An arginine, projecting from a helix beside a patch of phenylalanines, was the most distinctive residue of the site. The target was a type II toxin-antitoxin system RelE/ParE family toxin from Actinomycetota, possibly a single domain of it, and the binder was an antibody Fv. All structures and outcomes described here reflect how a computational model saw the interface, and none was measured in a laboratory.

Target sequence: MTQELRVHSDARREFNDAIDYYERESPGLGLLFTDEVDAGFARIRKHPGAAPQVAKDVRKLVLAKFPYNLIYETREDSLRILAVAHQRKRPYYWRGRR

Starting design: VH: QVQLQQSGADLVRPGASVKLSCTASGFTSLNLEFHWVKQRPEQGLEWIGRINPNRGEIKYAPKFQDKATLTADTSSNTAYLQLSSLTSEDTAVYYCGRLGASGSWGQGTTLTVSS VL: DIVMTQSQKLMSTSVGDRVSITCKASQIVDIAVAWYQQKPGQSPKPLIYLASIRNTGVPDRFTGSGSGTDFTLTINNVQSDDLADYFCLQIYSTPLTFGAGTKLELK

Heavy- and light-chain residues carry the prefixes H: and L: and are numbered sequentially along each chain; residues without a prefix belong to the target. Each mutant was made from the best design then available, called the parent, and compared with it.

In the starting model, H:L30 rested against R12, F15 and F41, H:N31 lay on T34, and H:R55 formed a salt bridge with D20. H:L99 covered L31, while H:A101 and L:Y49 hydrogen-bonded to D35. The light chain also met the P27–G28 loop and nearby L32.

L:I53N was notable for leaving predicted binding about where it was. This CDR-L2 position only grazed L32, whether it held isoleucine or asparagine. Exchanging a hydrophobic side chain for a polar one probably mattered little at the rim of the interface. The parent was retained.

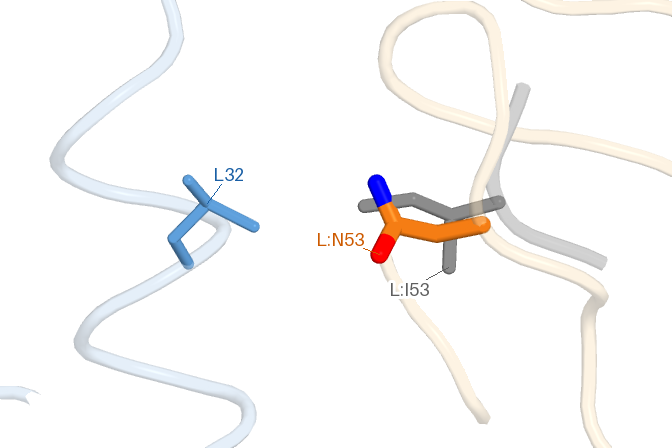
L:I53N near target L32, with the old side chain in gray, the new one in orange and target residues in blue. Throughout, dashed lines are the polar contacts of just the one model drawn; the description keeps to bonds found in a majority of the models.

For the mutant combining H:N31K and H:R55S, the predicted strength of binding fell sharply. In the parent, H:N31 of CDR-H1 lay against T34, and H:R55 of CDR-H2 stretched along N16 and I19, hydrogen-bonding to the N16 backbone and pairing with D20. The mutant could not be placed reliably on the target. Serine lacks the reach and charge of arginine, and lysine may have fitted poorly beside T34, but the two effects could not be separated. Both replacements were discarded.

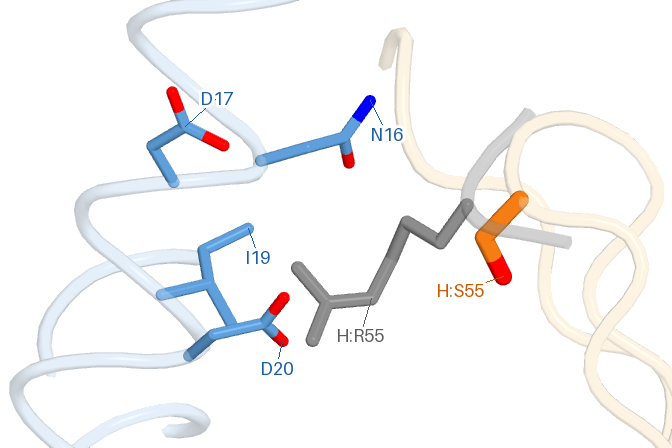
H:R55S with target N16, D17, I19 and D20.

With H:N31Q, modelled binding came out weaker than for the parent. Glutamine kept the amide of the asparagine that had touched T34 and added only a methylene group, yet no dependable binding geometry emerged. The position appeared to suit a short side chain, a reading also compatible with the earlier lysine mutant. Asparagine was kept.

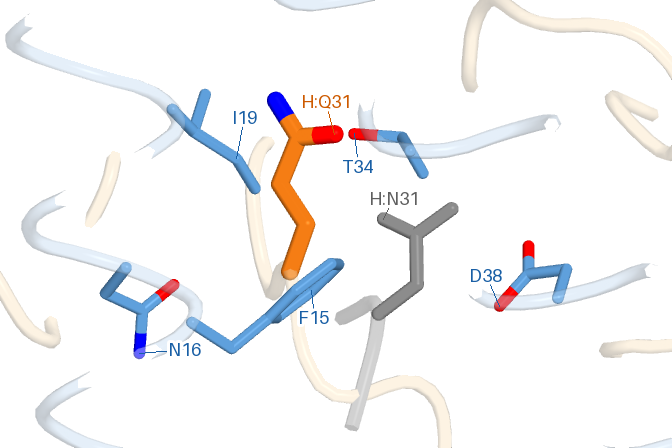
H:N31Q with target F15, N16, I19, T34 and D38.

H:A101K merited attention because it improved predicted binding. The backbone hydrogen bond from this CDR-H3 position to D35 survived, and the longer side chain now also lay against that aspartate. A positive charge plausibly suited the acidic surroundings, although no salt bridge was seen. Elsewhere, H:R55 lost its hydrogen bond to the N16 backbone, and an unfavorable approach of H:E57 to the similarly charged D20 disappeared. This mutant became the parent.

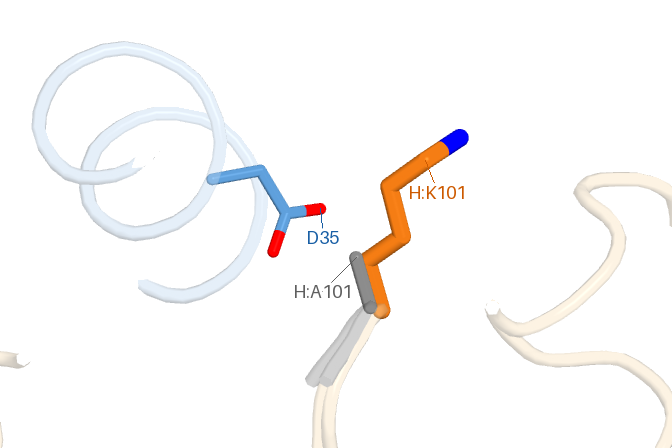
H:A101K beside target D35.

For the H:L30P mutant, the computed strength of binding declined. Proline touched the same residues as the CDR-H1 leucine had in the parent, namely V7, R12, F15 and F41, so the contacts at this position did not explain the loss. Its ring may have filled the hydrophobic patch less well or constrained the loop, and the neighboring H:N31 did move from T34 to I19. Leucine was retained.

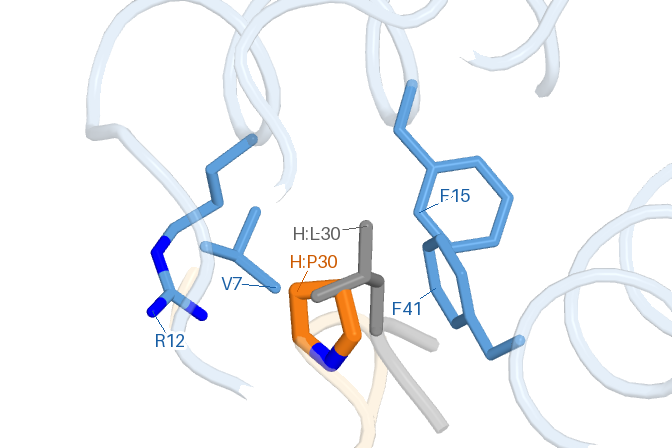
H:L30P with target V7, R12, F15 and F41.

With L:Y49D, predicted binding was far weaker than for the parent. The framework tyrosine had both leaned on D35 and hydrogen-bonded to it, whereas the mutant gave no trustworthy complex. Aspartate removed the ring and its hydroxyl donor and would have brought a negative charge toward the target carboxylate, all likely penalties. The replacement was dropped.

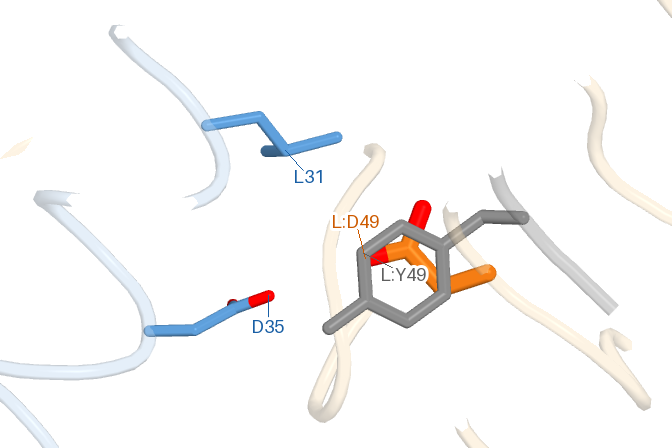
L:Y49D with target L31 and D35.

H:G100Y was of interest because it severely impaired modelled binding. The CDR-H3 glycine made only glancing contact with L31 and D35, and with tyrosine in its place the Fv found no well-defined position on the target. Sparse contact apparently did not imply spare room, since the glycine lay between H:L99 and H:K101, which both engaged this helix. The parent was unchanged.

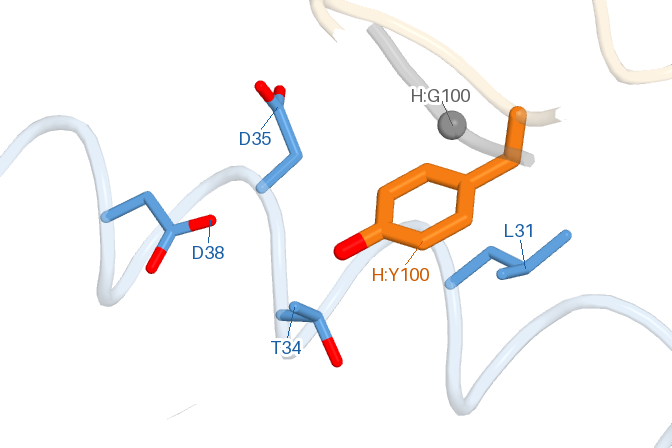
H:G100Y with target L31, T34, D35 and D38.

For the H:G100V mutant, the expected strength of binding also dropped steeply. Valine is much smaller than tyrosine, but it too left the complex without a reliable arrangement. Together, these mutants suggested that the loop passed too close to L31 and D35 to admit either side chain, or needed a backbone conformation favored by glycine. Glycine stayed.

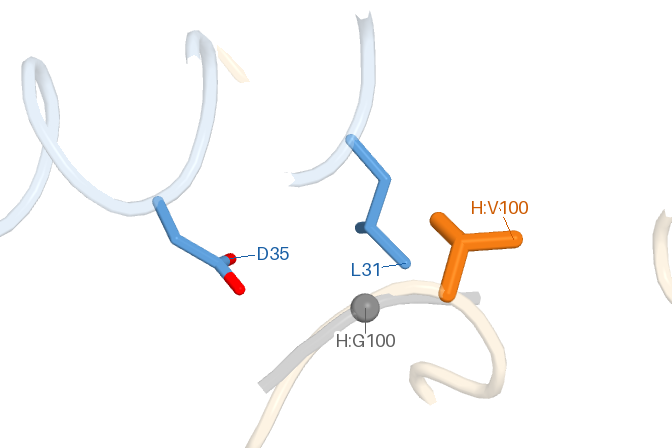
H:G100V with target L31 and D35.

With H:N54D, computed binding came out stronger than for the parent. The CDR-H2 asparagine had merely brushed N16. Aspartate hydrogen-bonded to N16, settled against R12 and formed a salt bridge with it. Because the two side chains are nearly the same shape, the gain most likely came from placing a negative charge beside the arginine. The replacement was carried forward with H:A101K.

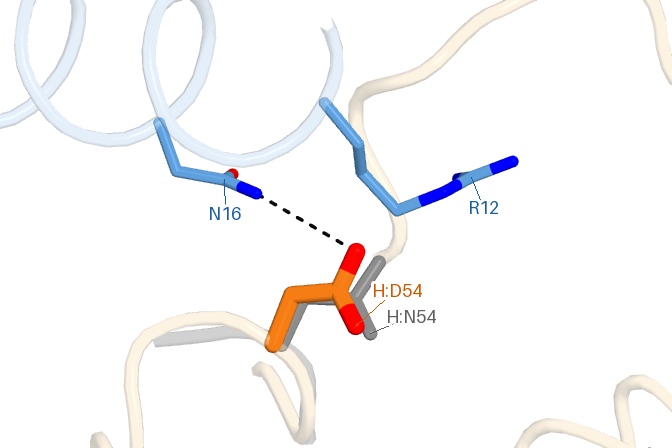
H:N54D with target R12 and N16.

The pairing of H:S29D with H:D54P was noteworthy for greatly weakening predicted binding. In CDR-H1, H:S29 had hydrogen-bonded to D38; the aspartate instead made a salt bridge and a backbone hydrogen bond with R12. Proline at H:54 gave up the existing R12 salt bridge and scarcely reached N16. Supplying R12 with a different acidic partner was therefore not sufficient. The lost hydrogen bonds, an acid near D38 or a distorted CDR-H2 could each have contributed, and neither replacement was kept.

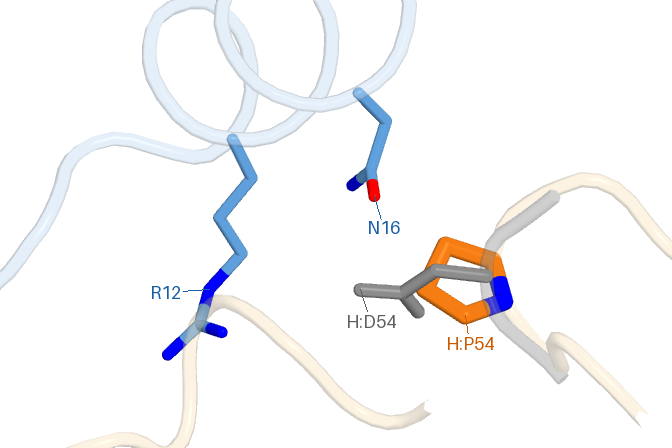
H:D54P with target R12 and N16.

For the L:N55A mutant, the predicted strength of binding held roughly steady. Neither asparagine nor alanine at this CDR-L2 position made any lasting contact with the target, which probably accounted for the indifference. The parent was retained.

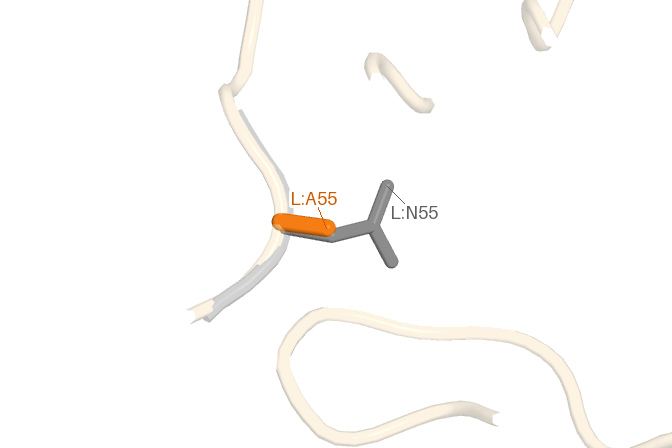
L:N55A, with no target residue close enough to be drawn.

With H:L30K and H:D54T together, modelled binding came out far below that of the parent. H:L30 had occupied the patch formed by V7, R12, F15 and F41, and H:D54 had engaged R12 and N16; the mutant could not be positioned with any certainty. Lysine would have brought a positive charge into largely nonpolar surroundings next to R12, while threonine removed the charge that complemented that arginine. Their separate costs were unknown, and both were rejected.

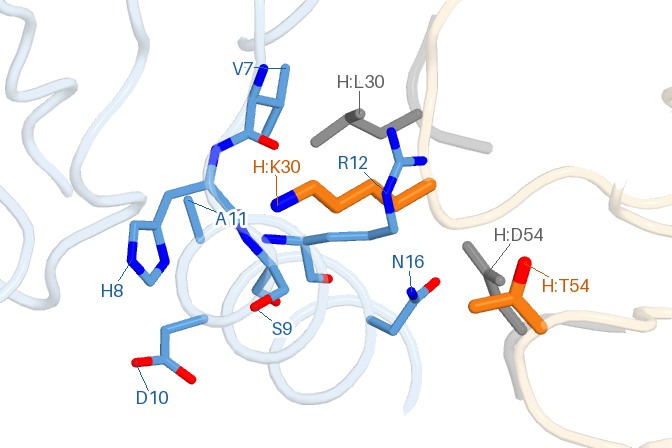
The H:L30K and H:D54T mutant laid onto the parent's pose, with target V7, R12, N16 and nearby residues.

L:L50S deserved note because it markedly reduced predicted binding. The CDR-L2 leucine had been in close contact with G28 and L32, and no credible complex was obtained with serine. A small polar side chain presumably could not cover this nonpolar surface. Leucine was kept.

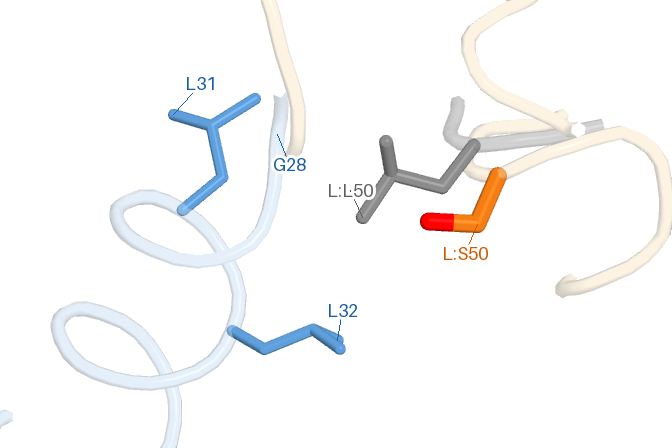
L:L50S laid onto the parent's pose, with target G28, L31 and L32.

For the L:Y92L mutant, the computed strength of binding decreased. Both side chains at this CDR-L3 position rested on P27, but aromatic rings stack well against proline, and leucine may have been a poorer match. Other contacts also shifted: H:R55 left I19 and regained the N16 backbone, H:K101 lay against D35, and L:L50 took over from H:L99 on L31. The loss could thus have been partly indirect. Tyrosine was retained.

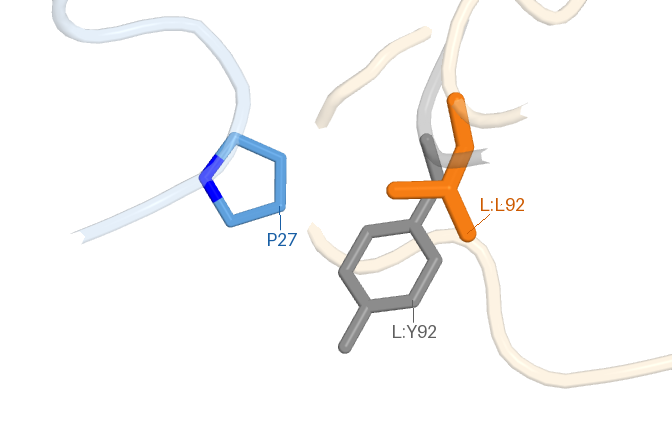
L:Y92L beside target P27.

With H:D54N and H:L99E combined, predicted binding was much weaker than for the parent. Restoring asparagine removed the R12 salt bridge and left only a faint contact with N16. Glutamate in CDR-H3 still touched L31, but set a charge against a hydrophobic residue near the acidic D35, and H:R55 lost its contact with I19. The reversion presumably surrendered the earlier gain from H:N54D, and the size of the drop suggested a further cost from glutamate, which was not tested alone. Neither replacement was adopted.

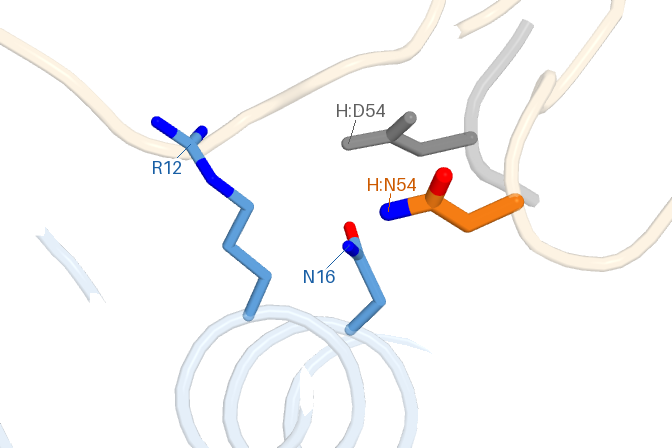
H:D54N with target R12 and N16.

The combination of H:T28F and L:A32N was worth noting because it strengthened modelled binding. In CDR-H1, threonine had hardly reached D38, whereas phenylalanine nestled against the strand residues L5 and V7 and the ring of F41, extending the hydrophobic contact beside H:L30. In CDR-L1, alanine had only skimmed P27, whereas asparagine lay against it and hydrogen-bonded to its backbone. The improvement came even though H:E57 again approached D20. Both replacements added plausible interactions, so neither could be credited alone, and both were kept.

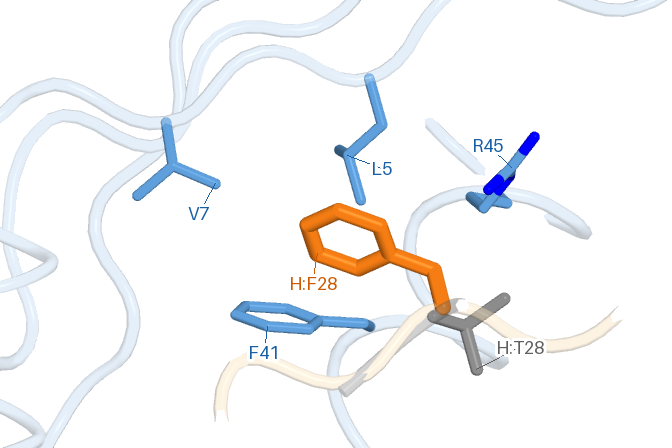
H:T28F with target L5, V7, F41 and R45.

This mutant was the best design overall. It carried H:T28F, H:N54D, H:A101K and L:A32N, had a confidently modelled interface, and was predicted to bind far better than the starting design.

Final design: VH: QVQLQQSGADLVRPGASVKLSCTASGFFSLNLEFHWVKQRPEQGLEWIGRINPDRGEIKYAPKFQDKATLTADTSSNTAYLQLSSLTSEDTAVYYCGRLGKSGSWGQGTTLTVSS VL: DIVMTQSQKLMSTSVGDRVSITCKASQIVDINVAWYQQKPGQSPKPLIYLASIRNTGVPDRFTGSGSGTDFTLTINNVQSDDLADYFCLQIYSTPLTFGAGTKLELK

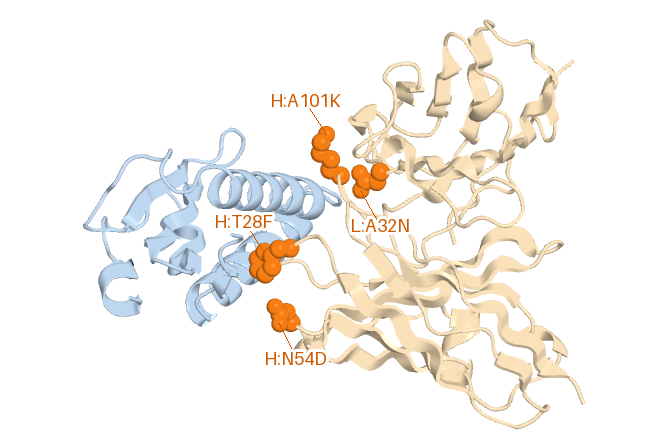
The whole final complex, with the target in pale blue, the binder in pale orange and side chains that differ from the start as orange spheres.

Taken together, the predictions favored hydrophobic side chains on the nonpolar parts of this target: H:F28 and H:L30 on the patch formed by L5, V7, F15 and F41, H:L99 on L31, L:L50 on L32, and an aromatic L:Y92 on P27. Around these they favored complementary charges, most clearly aspartate at H:54 for R12, and probably arginine at H:55 for D20. D35 was best served by the hydroxyl of L:Y49 and the backbone of a lysine at H:101. Short polar residues accompanied the best design at H:29 for D38, H:31 for T34 and L:32 for the P27 backbone, although only H:31 was varied alone.

The predictions disfavored an acid facing D35, a longer side chain at H:31, proline at H:30, and tyrosine or valine in place of H:G100. Mutants that put charged or small polar residues at the leucine contacts also fared poorly. The peripheral positions L:53 and L:55 tolerated the replacements tried, with no predicted gain.